Mutations in an antibody Fv directed at a DUF3052 domain-containing protein

The target is a DUF3052 domain-containing protein from unclassified Acidobacteriota: MKTPVARKLGMNPGMRALIIAPPPGYLKLLAPMPDGLTVSSRADGTYPFVQIFATRLGEISTFAKKLPKHAAPNALVWISYPKKTSKVEGELSRDVIREAMKGTGWRAVSIVAIDEVWSALRFRPTAPVGSRLRRSPR

The starting Fv, numbered sequentially along each chain, is: VH: QVQLVQSGAEVKKPGASVKVSCKAFGYTFTDYKIHWVRQAPGQGLEWVGWILIFLDDTNYAQKFQGRVTMTRDTSISTAYMELSRLRSDDTAVYYCAREDRLTRAFDIWGQGTMVTVSS VL: DIQMTQSPSSVSASVGDRVTIACRASESVSKYLNWYQQRPGKAPQLLIYAASNLQSGVPSRFSGSGSGTDFTLTINSLQPEDFATYYCQQSYSEPVTFGGGTKLEIK

All structures and binding changes here are computed predictions, not measurements.

The first variant combines VH K33Y and D57T, and predicted binding is stronger. VH K33 forms a salt bridge with target E59 but lies near the positive charge of target R56. Tyrosine packs against both and hydrogen-bonds to E59, plausibly keeping a polar partner while removing the repulsion. VH position 57 only grazes the target before and after. The pose also shifts, bringing VH F54 against target A21 and E59. This variant becomes the parent.

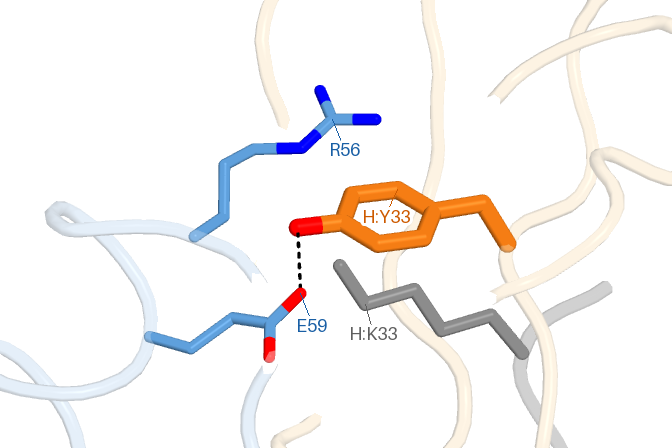
VH K33Y is shown with target R56 and E59, with the old side chain gray, the new one orange and target residues blue. These views use one predicted model apiece and draw its polar contacts as dashes; a bond that most other predictions lack is treated as absent in the text.

VH L102I with VL K31Y is predicted to diminish binding, so the parent stays. Isoleucine, like leucine, rests on target P82 and W118, and neither residue at VL position 31 makes a steady contact. Elsewhere, VH L55 loses its packing against target K66. These small differences do not clearly explain the decline.

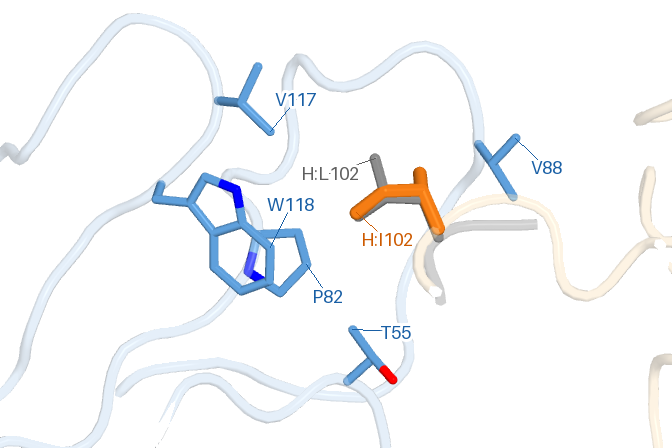
VH L102I is shown with target P82, V88, V117 and W118.

With VH R101G and R104K, both in CDR-H3, predicted binding is much weaker. In the parent, VH R101 hydrogen-bonds to target T55 and the F53 backbone and pairs with target E59, while VH R104 lies against target R56 and pairs with E91. Glycine cannot replace an arginine side chain, although lysine keeps the charge. The variant cannot be placed reliably on the target, leaving its contacts unknown, and it is dropped.

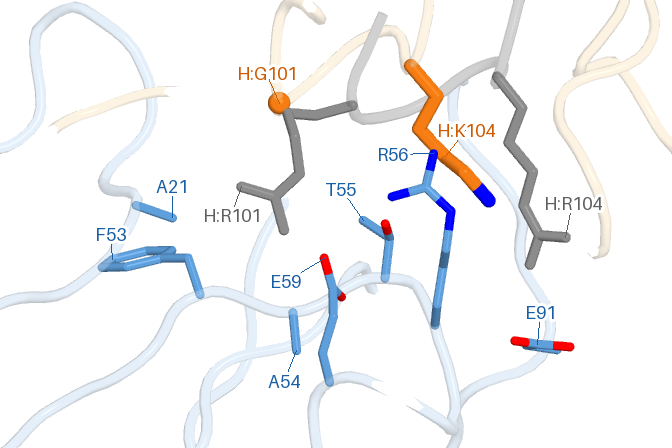
VH R101G and R104K are shown with target F53, T55, R56, E59 and E91.

Introducing VH D31Y and L102Y sharply diminishes predicted binding. In CDR-H1, the tyrosine adds target P22 to an existing contact with A21. VH Y102 keeps target W118 but trades P82 for P23, V88 and V117, and VH F54 and L55 both come away from target E59. The larger rings may gain their contacts by displacing CDR-H2. Neither mutation is kept.

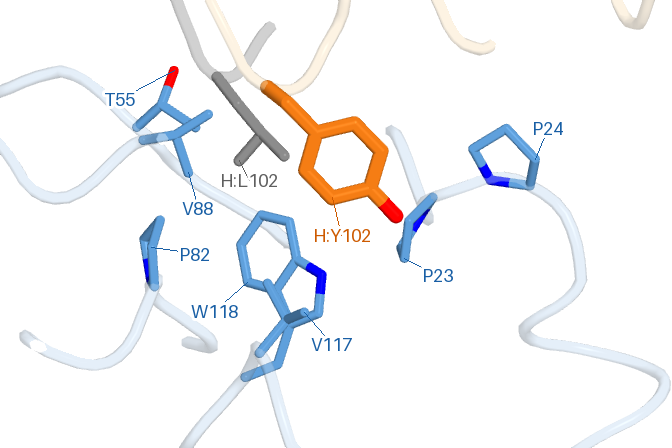
VH L102Y is shown with target P23, P82, V88, V117 and W118.

For VH L55V with VL Y49I, predicted binding is far weaker. VH L55, in CDR-H2, packs against target I52, E59, T62 and K66, and its backbone hydrogen-bonds to K66. The shorter valine merely brushes target I20 and K66, suggesting that reach matters here. The VL framework mutation also removes a faint contact with target K87. The parent is unchanged.

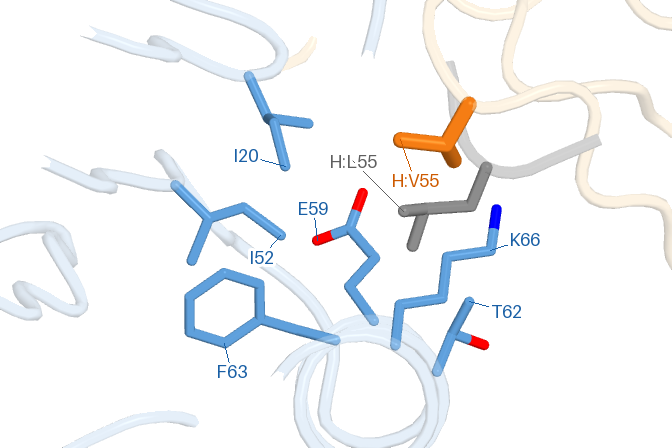
VH L55V is shown with target I20, I52, E59, T62 and K66.

VL S30G and Y92K together are predicted to boost binding. VL position 30 only skims target E89 with either residue, and VL position 92 has no steady contact in either form. Nearby, VL Y32 exchanges a hydrogen bond to target E89 for packing, and the VL K31 backbone gains a bond to that residue. VH L102 also picks up target V117. The benefit may therefore be indirect, and both mutations are carried forward.

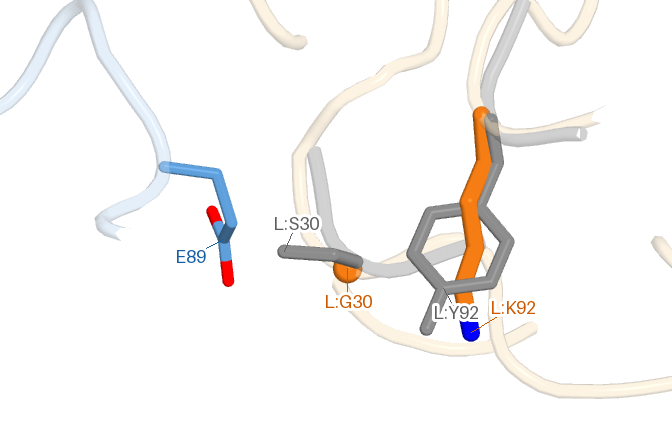
VL S30G and Y92K are shown with target E89.

Pairing VH L102W with R104D greatly weakens predicted binding. The parent's leucine sits against the hydrophobic target residues P82, V117 and W118, where tryptophan may be too bulky. Aspartate reverses the charge that pairs with target E91. Both explanations are tentative because the variant has no dependable modelled pose, and the parent is retained.

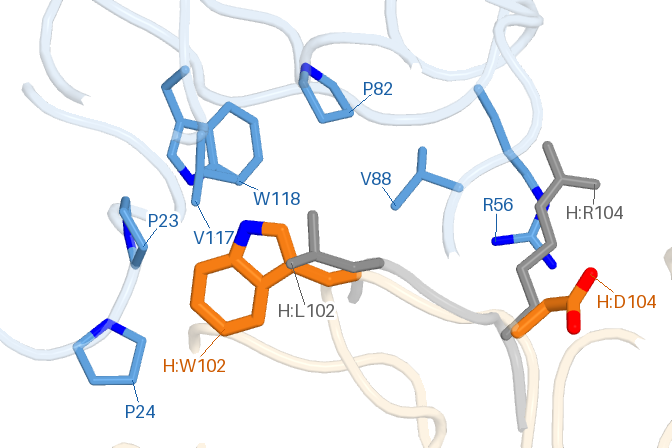
VH L102W and R104D are laid onto the parent's pose, with target R56, P82, V117 and W118.

VH T103S with the reversion VL G30S leaves predicted binding about the same. VH position 103 swaps a glancing contact with target K87 for one with V88, and VL S30 has no steady partner. The hydrogen bond to target E89 passes back from VL K31 to Y32, while VL Y49 and A50 stop packing on target K87. This edge of the interface appears tolerant. The parent stays.

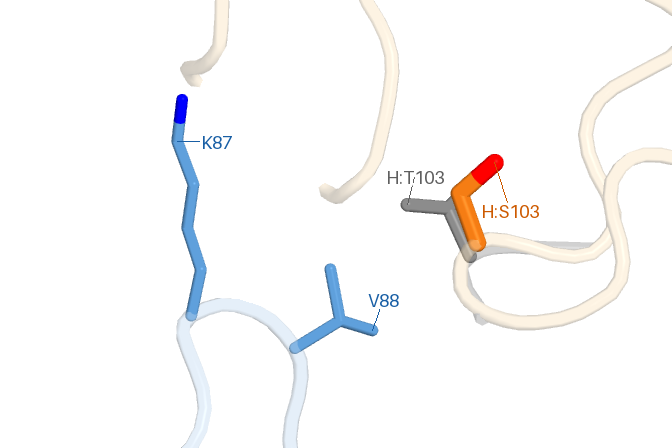
VH T103S is shown with target K87 and V88.

When VH L55V is combined with VL A50Y, predicted binding is much weaker. Valine contacts target T62 and K66 but gives up leucine's packing on I52 and E59. VL Y50 engages target V88 and E89 instead of K87, as VL K31 and Y32 lose contacts with E89. Both variants containing VH L55V fare poorly, which points toward the valine without isolating it. This pair is discarded.

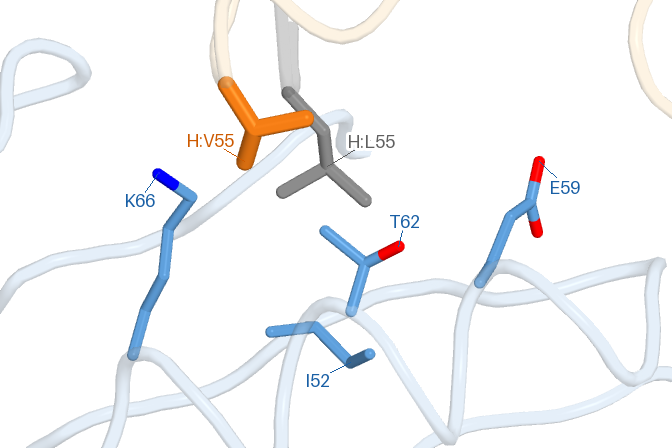
VH L55V is shown with target I52, E59, T62 and K66.

VH D31S and L52S give stronger predicted binding. VH S31 keeps the packing on target A21 and adds a hydrogen bond to the P22 backbone, so a small neutral donor seems to suit this uncharged loop. VH S52 gives up only a marginal contact with target E59. Elsewhere, VL Y32 gains packing on target V88 and a bond to the E89 backbone, though VH Y33 and VL K31 each lose a hydrogen bond. The credit cannot be divided, and both serines enter the parent.

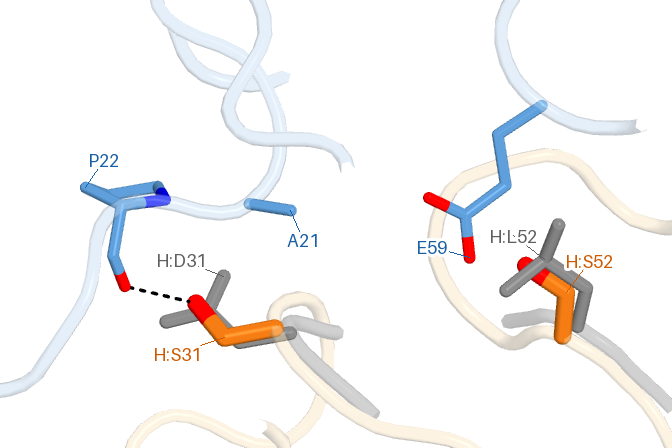
VH D31S and L52S are shown with target A21, P22 and E59.

The double mutation VH R101Y and R104Y is predicted to diminish binding severely. The parent's VH R101 donates hydrogen bonds to the backbone of target A21 and F53, and VH R104 forms the salt bridge with target E91. Tyrosine lacks arginine's charge and multiple donors, a likely reason, although the variant's placement is too uncertain to confirm it. Both arginines stay.

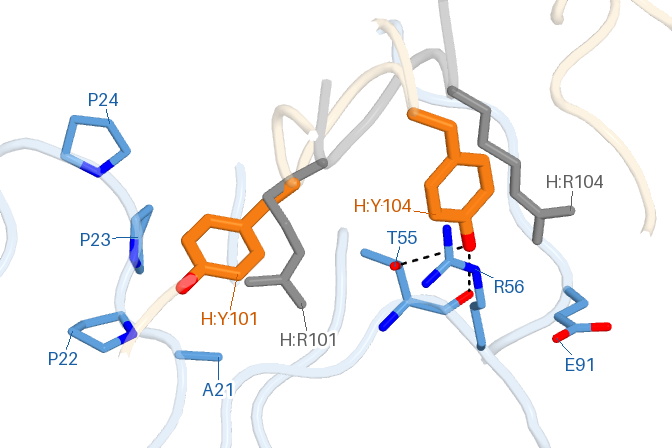
VH R101Y and R104Y are shown with target A21, T55, R56 and E91.

With VH R104G and VL Y49A, predicted binding is weaker. Glycine forfeits the packing on target R56 and the salt bridge to E91, and alanine loses a light touch on target K87. Removing the like charge beside target R56 apparently does not compensate. The decline is milder than in the variants that also alter VH R101 or L102, but the parent stands.

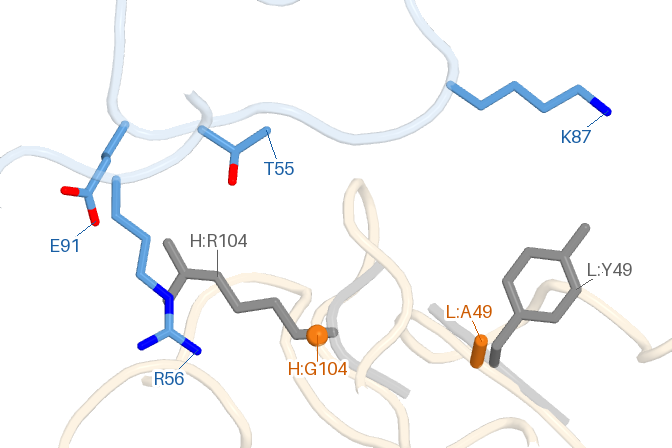
VH R104G and VL Y49A are shown with target R56, K87 and E91.

VH S31D and Y33K restore two starting residues and are predicted to diminish binding. Aspartate loses the hydrogen bond to target P22, and lysine again pairs with target E59 at the price of approaching R56. VH F54 moves from target A21 and E59 toward L18, S41 and A43. This supports a joint contribution from VH S31 and Y33, which are retained.

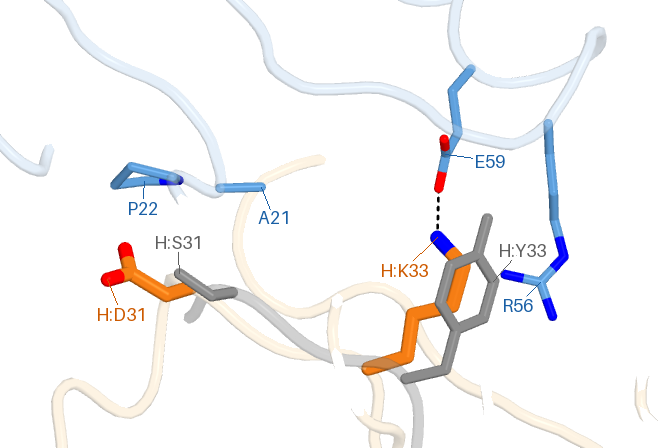
VH S31D and Y33K are shown with target A21, P22, R56 and E59.

VH S31E with F54W makes predicted binding far weaker. Glutamate loses serine's hydrogen bond and only grazes target P22, P23 and P24. Tryptophan keeps phenylalanine's contacts with target I20, A21 and E59 and adds I52. The contacts cast more suspicion on the glutamate, but a cost from the larger ring cannot be excluded. Neither is adopted.

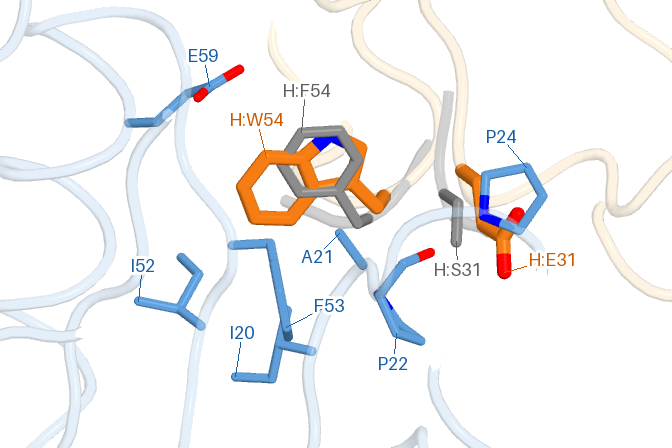
VH S31E and F54W are shown with target I20, A21, P22, P24, I52 and E59.

The best design carries VH D31S, K33Y, L52S and D57T with VL S30G and Y92K. Its modelled interface is confident, and its predicted binding is far stronger than that of the starting Fv: VH: QVQLVQSGAEVKKPGASVKVSCKAFGYTFTSYYIHWVRQAPGQGLEWVGWISIFLDTTNYAQKFQGRVTMTRDTSISTAYMELSRLRSDDTAVYYCAREDRLTRAFDIWGQGTMVTVSS VL: DIQMTQSPSSVSASVGDRVTIACRASESVGKYLNWYQQRPGKAPQLLIYAASNLQSGVPSRFSGSGSGTDFTLTINSLQPEDFATYYCQQSKSEPVTFGGGTKLEIK

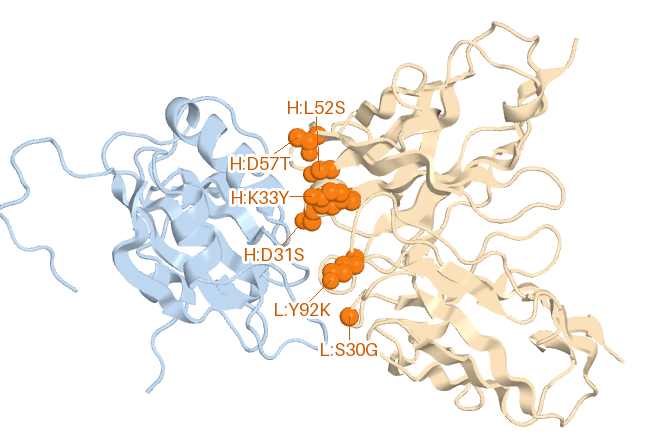
The final complex is shown with the target pale blue, the binder pale orange and the mutated side chains as orange spheres.

Against this target, the predictions favor an interface carried mainly by VH. In CDR-H1, they prefer a small hydrogen-bond donor at position 31 beside target A21 and P22, and a neutral, polar aromatic at 33 against target R56 and E59. In CDR-H2, they favor the hydrophobic VH F54 and L55 across target I20, E59 and T62. In CDR-H3, they favor arginine at 101 for the target backbone, leucine at 102 for target P82, V117 and W118, and arginine at 104 for target E91. VL Y32 on target V88 and E89, and salt bridges from VH E99 and VL E94 to target R56, complete the modelled interface, though these positions are untested.

Judging from paired mutations, the predictions disfavor acidic or bulky residues at VH 31, lysine at VH 33, shortening VH L55, reshaping or enlarging VH L102, and replacing VH R101 or R104.